The target is an acyl-CoA thioesterase, or a portion of one: MSATYRVEHVVTFAETNLVGNVYFAEYAKWQGICREQFLFDFAPATVESVSSGQLALVTLDCALKFHAEAFAGDVITIEMSLQATSRNRISMTFRYRRDDEVIATGSQSVACLRRTHAGLVPVPIPDDLTAALHTHR

The starting design is a 65-residue minibinder: SVEIVAPERIEFENFSVEIEVDEEGDTTLRIEAKSVDNFEEAWEFAVKVLKDPPPGFTLIIKVAD

Here is the predicted structure of the unmutated complex.
Amino acid sequence: MSATYRVEHVVTFAETNLVGNVYFAEYAKWQGICREQFLFDFAPATVESVSSGQLALVTLDCALKFHAEAFAGDVITIEMSLQATSRNRISMTFRYRRDDEVIATGSQSVACLRRTHAGLVPVPIPDDLTAALHTHR
Amino acid sequence: SVEIVAPERIEFENFSVEIEVDEEGDTTLRIEAKSVDNFEEAWEFAVKVLKDPPPGFTLIIKVAD
Repeated sequence: MSATYRVEHVVTFAETNLVGNVYFAEYAKWQGICREQFLFDFAPATVESVSSGQLALVTLDCALKFHAEAFAGDVITIEMSLQATSRNRISMTFRYRRDDEVIATGSQSVACLRRTHAGLVPVPIPDDLTAALHTHR
Repeated sequence: SVEIVAPERIEFENFSVEIEVDEEGDTTLRIEAKSVDNFEEAWEFAVKVLKDPPPGFTLIIKVAD
């Protein structure tokens, strides 16, 4: 079973046009926020490695499917499931709920890399992150 | 919305764009960045084109190989 993580977000006017719905890019921004909050909560050594430049978490893909529009003032519950898909890759899936309605779904994959003079090279998922993926808290 | 002529993808210098419509009438926009360094440019293209896509719409952005 993959780890599941939840974040509640109140949609702001800044995330919408003045009289309309949420810009699609905000959904992807919310994916990144969920990922980072998970790392802060459960993978502090991973966060330290990213901060020190020893590790880069590089997005390889991002997908979004829209089912219904969201508006300022909506409370969106974002449910993130995570799993390692290889020694250096993590896949995340997202459900965006308003009340009991799934209004969008998404996914992203990231690779664990290190910058070198010869380019980006794969490195293993850090141990604390591996443990966090396994136990979900 | 953006209309892109099938059957092929449109090639830009650093990414390609492809649109398909499924049997339900739902549109998928696929963008393939040629490298990790081109992901942001591909993303910015999507942002400029889509803004607020309709229900049923799917966006996929990925890095080639």

The site on the target comprises a strand from Thr59 to Phe66, the helix residues Phe24, Ala25 and Ala28, and the loop residues Asn17, Asn21, Tyr23, His67 and Glu69. At the start, the binder's fourth strand pairs with that target strand, while its helix and the following loop rest alongside. All structures and effects on binding here are computed by a model, not measured.

## Design 1

What does Phe39Tyr/Lys51His, in the binder's helix and the following loop, do to the starting design?

Result: The pair comes out ahead in the prediction and becomes the current lead. Tyr39 adds a hydroxyl and still rests against target Thr59 and Asp61. His51 loses the backbone hydrogen bond from Lys51 to target Phe24, only grazing that residue and Tyr23. This design alone cannot show which change helps.

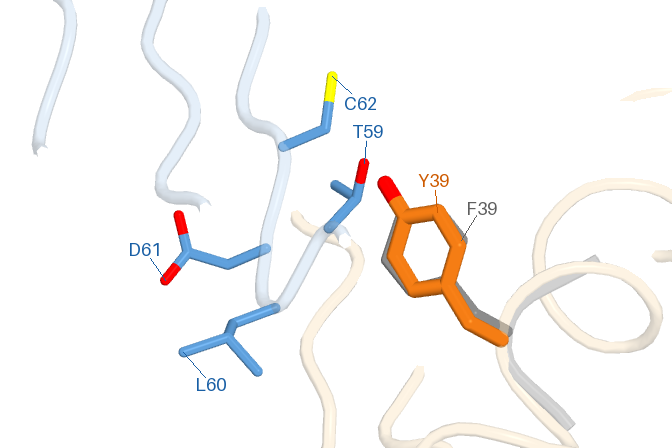
Phe39Tyr beside target Thr59 to Cys62, with the old side chain gray, the new one orange and target residues blue. Each close-up shows one of several predicted models, with close polar atoms joined by dashes; only those that persist from model to model count as bonds in the text.

## Design 2

How does the current lead respond to Asp52Gly/Phe57Tyr, in the loop and fourth strand?

Result: It is predicted to bind more weakly. Gly52 escapes the like charge of target Glu69 but gives up a hydrogen bond to target Asn21. Tyr57 keeps the backbone bond to target Phe66 but loses the packing against it. Either loss may outweigh the new contacts made by binder Val47 and His51.

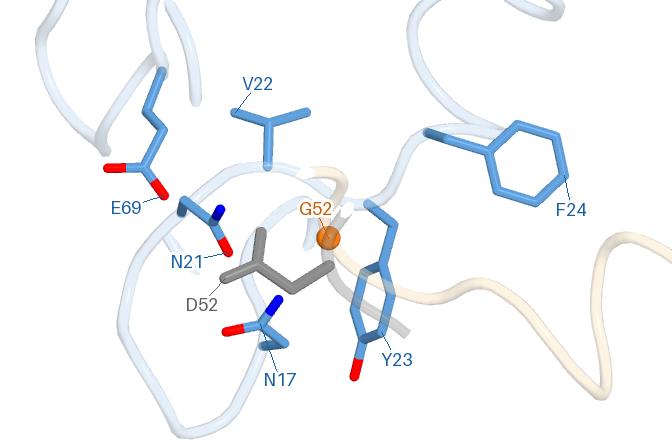
Asp52Gly among target Asn17, Asn21, Phe24 and Glu69.

## Design 3

Does Leu29Met, in the binder's third strand, make a difference?

Result: This design falls behind in the prediction. Neither the branched leucine nor the more flexible methionine touches the target consistently, so the contacts leave the drop unexplained.

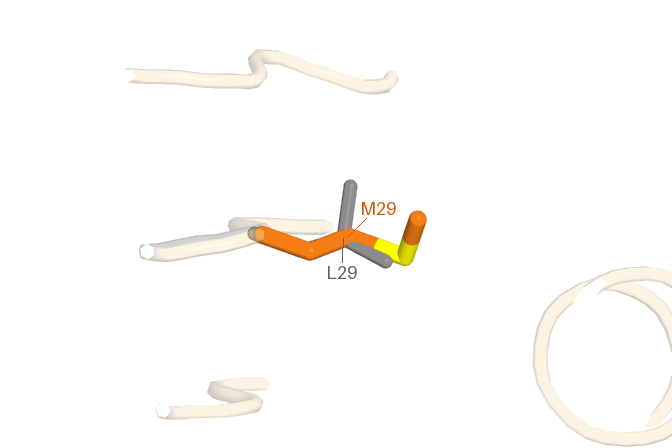
Leu29Met, with no target residue near enough to draw.

## Design 4

What happens when Gly56Asn puts an amide at the start of the binder's fourth strand?

Result: Predicted binding is far weaker. Asn56 retains the backbone bond to target Phe66 and adds a hydrogen bond to target His67, but binder Pro55 no longer rests on that histidine. An extra hydrogen bond need not be a net gain.

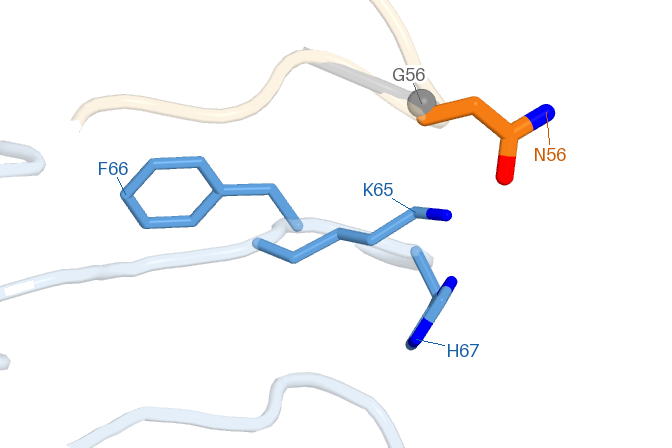
Gly56Asn beside target Lys65, Phe66 and His67.

## Design 5

How does an acid fare at the same position, with Gly56Asp?

Result: It comes out far behind the current lead in the prediction. Like asparagine, Asp56 bonds to target Phe66 and His67, while binder Pro55 loses its contact with His67. A negative charge apparently offers no remedy.

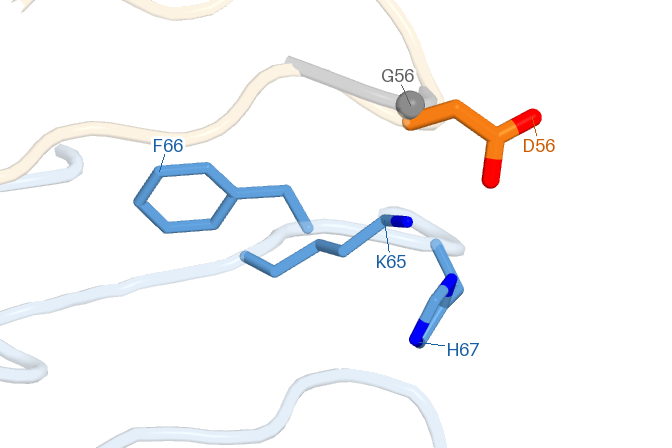
Gly56Asp beside target Lys65, Phe66 and His67.

## Design 6

What about Gly56Ala, which adds a methyl group there?

Result: This too is expected to be a far weaker binder. The backbone bond to target Phe66 survives, yet binder Pro55 again parts from target His67. Since three different side chains share this effect, the chain may need a bend or close fit that glycine, having no side chain, allows.

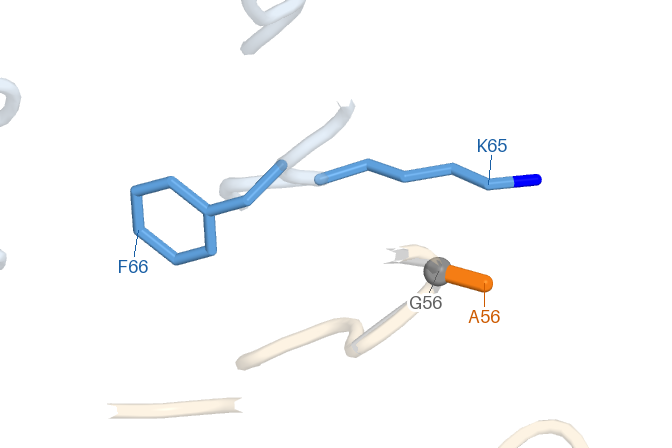
Gly56Ala next to target Lys65 and Phe66.

## Design 7

Where does Tyr39Gln/Leu59Tyr, in the helix and fourth strand, leave the binder?

Result: Far behind in the prediction, with no reliable placement on the target. In the current lead, Tyr39 lies against target Thr59 and Asp61, and Leu59 against target Phe24. Removing one ring or crowding in another could be responsible, but the new contacts cannot be read.

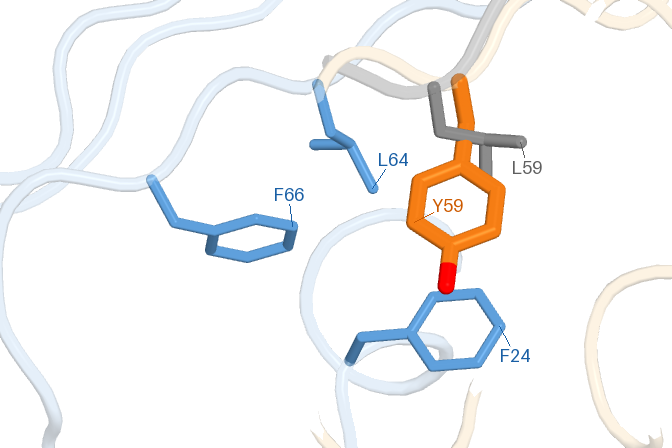
Leu59Tyr with target Phe24, Leu64 and Phe66.

## Design 8

What follows from Gly56Glu/Phe57Trp, at neighbouring positions in the fourth strand?

Result: The design is predicted to bind far more weakly. The larger Trp57 reaches target Phe24 as well as Phe66, and Glu56 touches target His67 but loses the backbone bond to Phe66. Binder Asp52 and Pro53 also let go of target Asn21 and Phe24, respectively. Given the earlier designs, losing glycine may be explanation enough.

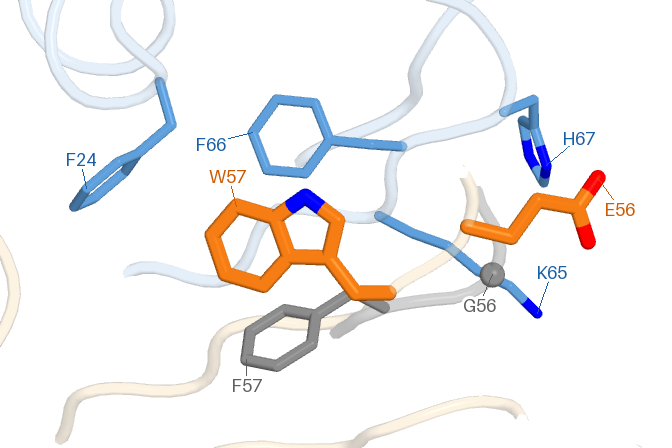
Gly56Glu/Phe57Trp with target Phe24, Lys65, Phe66 and His67.

## Design 9

How does a small polar side chain do in that strand, with Phe57Ser?

Result: A much weaker binder is expected. Ser57 preserves the backbone bond to target Phe66 but loses the packing against it. Although binder Val47 gains contact with target Phe24, this seems a poor substitute for two nonpolar rings meeting.

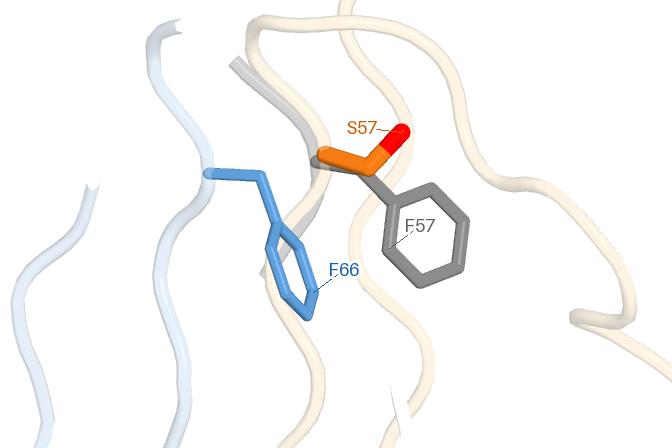
Phe57Ser opposite target Phe66.

## Design 10

What is the effect of Phe57His/Lys62Glu, near opposite ends of the fourth strand?

Result: The pair lands far behind in the prediction, and the bound arrangement is uncertain. Previously, Phe57 lay against target Phe66 and Lys62 against target Asp61. A more polar ring may suit the former poorly, and glutamate may repel the latter, but neither effect is isolated.

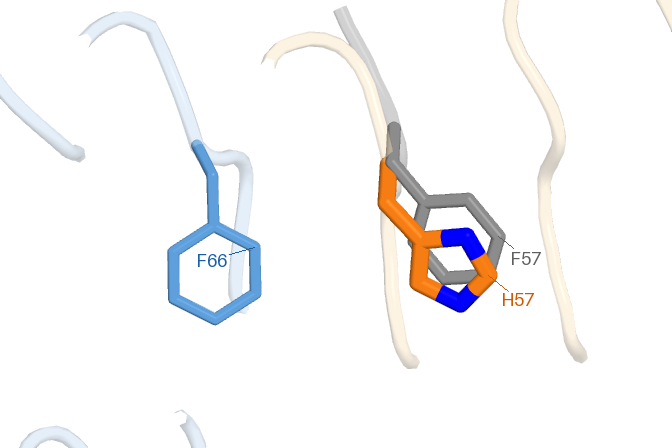
Phe57His opposite target Phe66.

## Design 11

Does Leu59Trp, midway along the fourth strand, help or hurt?

Result: Modelled binding weakens greatly. Trp59 keeps leucine's contact with target Phe24 and backbone bond to target Leu64, and now also presses against Leu64. Binder Ile60 and Ile61 gain packing too. These added contacts do not explain the drop, though the bulky ring may strain the fit.

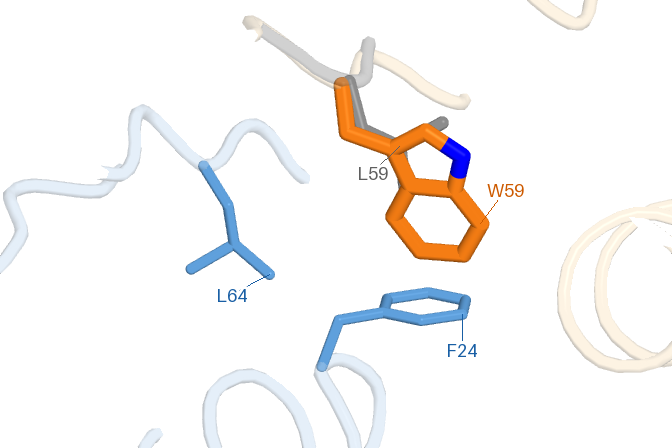
Leu59Trp beside target Phe24 and Leu64.

## Design 12

What does Pro54Ala do in the binder's loop?

Result: It trails the current lead in the prediction. Both residues only brush target Phe66, but their neighbours rearrange: binder Asp52 switches its hydrogen bond from target Asn21 to Asn17, and binder His51 engages target Tyr23 and Phe24. Proline's rigidity may help set the loop's shape.

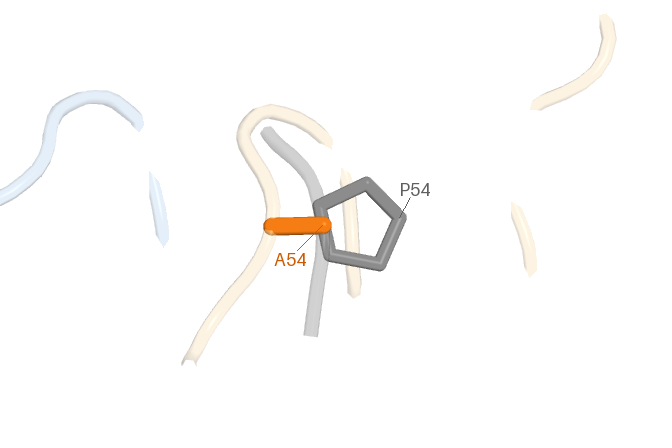
Pro54Ala, with no target residue within drawing range.

## Design 13

How does Tyr39Leu/Phe57Tyr, in the helix and fourth strand, compare with the current lead?

Result: It is expected to bind far more weakly. Leu39 touches target Leu60 instead of Thr59 and Asp61. Tyr57 again keeps its backbone bond to target Phe66 without phenylalanine's packing. Both changes could contribute.

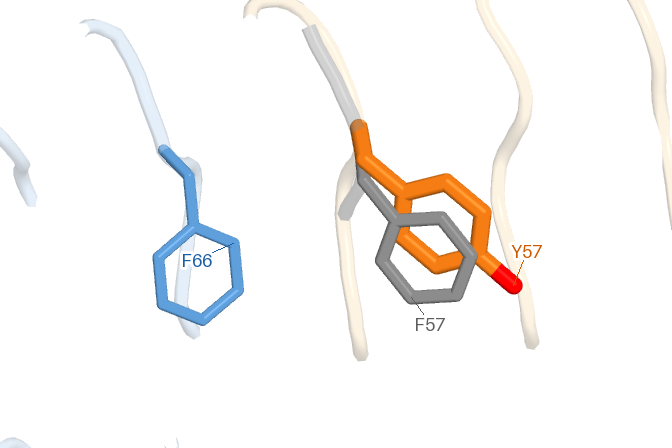
Phe57Tyr opposite target Phe66.

## Design 14

What comes of Asn38Phe, which swaps an amide for a nonpolar ring in the binder's helix?

Result: The design is predicted to bind more tightly and becomes the current lead, retaining Tyr39 and His51. Neither Asn38 nor Phe38 makes lasting contact with the target, so the gain has no direct explanation. An effect on how the helix sits is one possibility.

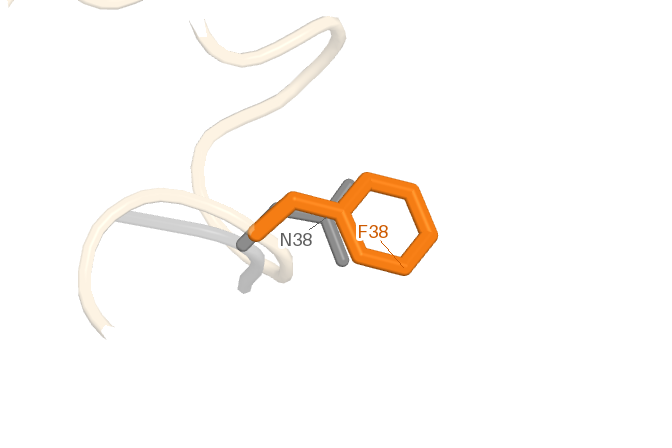
Asn38Phe, with no target residue close enough to show.

## Design 15

How does this new lead take Arg30Thr/Pro53Thr, in the third strand and the loop?

Result: The prediction puts the variant behind. Binder position 30 has no stable target contact either way. Thr53 touches target Phe24 and Phe66 as proline did, but binder Asp52 loses its bond to target Asn21. A looser loop is plausible, though either change could be responsible.

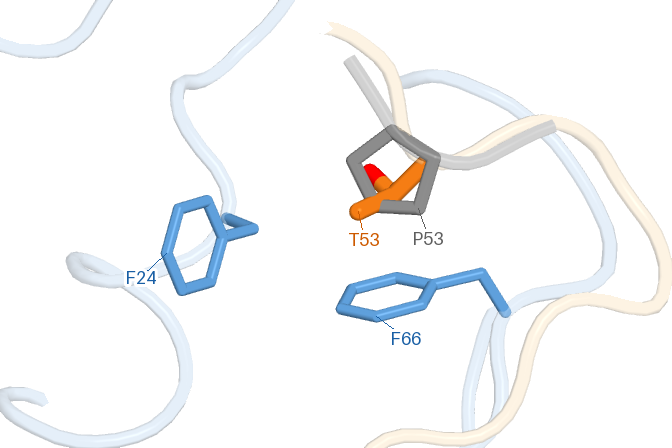
Pro53Thr beside target Phe24 and Phe66.

## Design 16

What if Tyr39Phe restores the original residue in the binder's helix?

Result: Binding is predicted to be far weaker. Tyr39 rests on target Thr59 in the current lead, whereas Phe39 also touches target Leu60 and Asp61. Binder Trp43 meanwhile leaves target Cys62 and meets Phe24 and Ala25. This change isolates the hydroxyl, which may help position the helix, although no hydrogen bond from it to the target is seen.

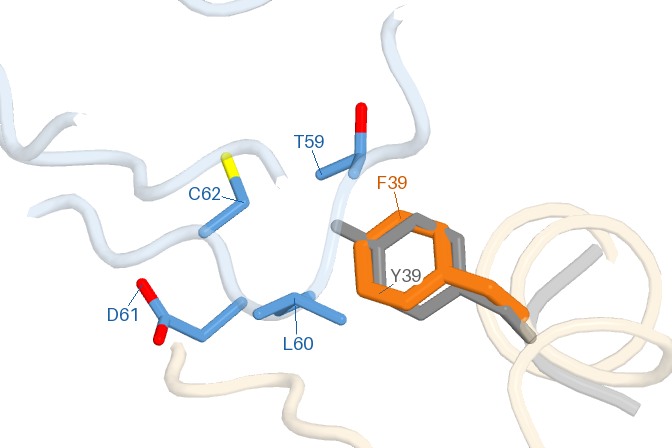
Tyr39Phe beside target Thr59, Leu60, Asp61 and Cys62.

## Design 17

What does Pro55Tyr/Gly56Gln do where the loop joins the fourth strand?

Result: It comes out far behind in the prediction. Tyr55 lies against target Glu69, whereas proline met target His67. Gln56 keeps the backbone bond to target Phe66, but binder Pro53 loses contact with that residue. The outcome fits the other glycine replacements, leaving tyrosine's share unknown.

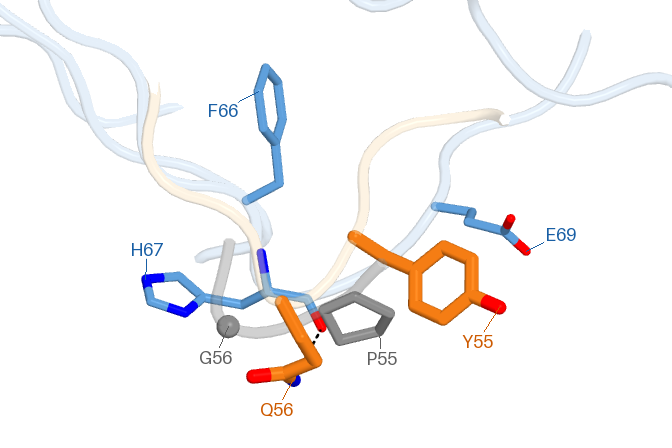
Pro55Tyr/Gly56Gln with target Phe66, His67 and Glu69.

## What the target wants

The best overall is Design 14, which carries Asn38Phe/Phe39Tyr/Lys51His and is expected to be a far stronger binder than the start: SVEIVAPERIEFENFSVEIEVDEEGDTTLRIEAKSVDFYEEAWEFAVKVLHDPPPGFTLIIKVAD

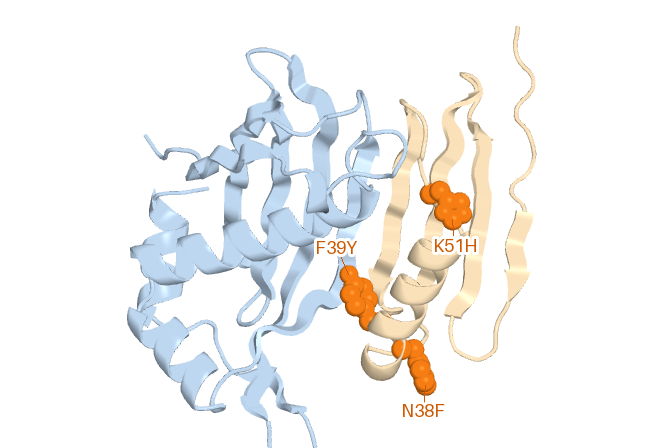
The final complex, with the target pale blue, the binder pale orange and side chains that differ from the start as orange spheres.

The predictions favor a binder that pairs with the target's strand. In the confidently modelled final interface, binder Gly56 and Phe57 form backbone bonds with target Phe66, while binder Leu59, Ile61 and Val63 pair with target Leu64, Cys62 and Leu60. Nonpolar binder residues Leu50, Pro53, Phe57 and Leu59 together cover target Phe24 and Phe66. Binder Pro55 meets target His67, and binder Asp52 bonds to target Asn21.

In the binder's helix, the predictions prefer tyrosine at 39, against target Thr59, and phenylalanine at 38, with Trp43 resting on target Ala28 and Cys62. In its strand, they favor glycine at 56, a nonpolar ring at 57 and leucine's moderate size at 59. They argue against any of the tested side chains at 56, a small polar residue at 57, a bulky ring at 59, and replacing the loop's prolines, of which only Pro54 is tested alone.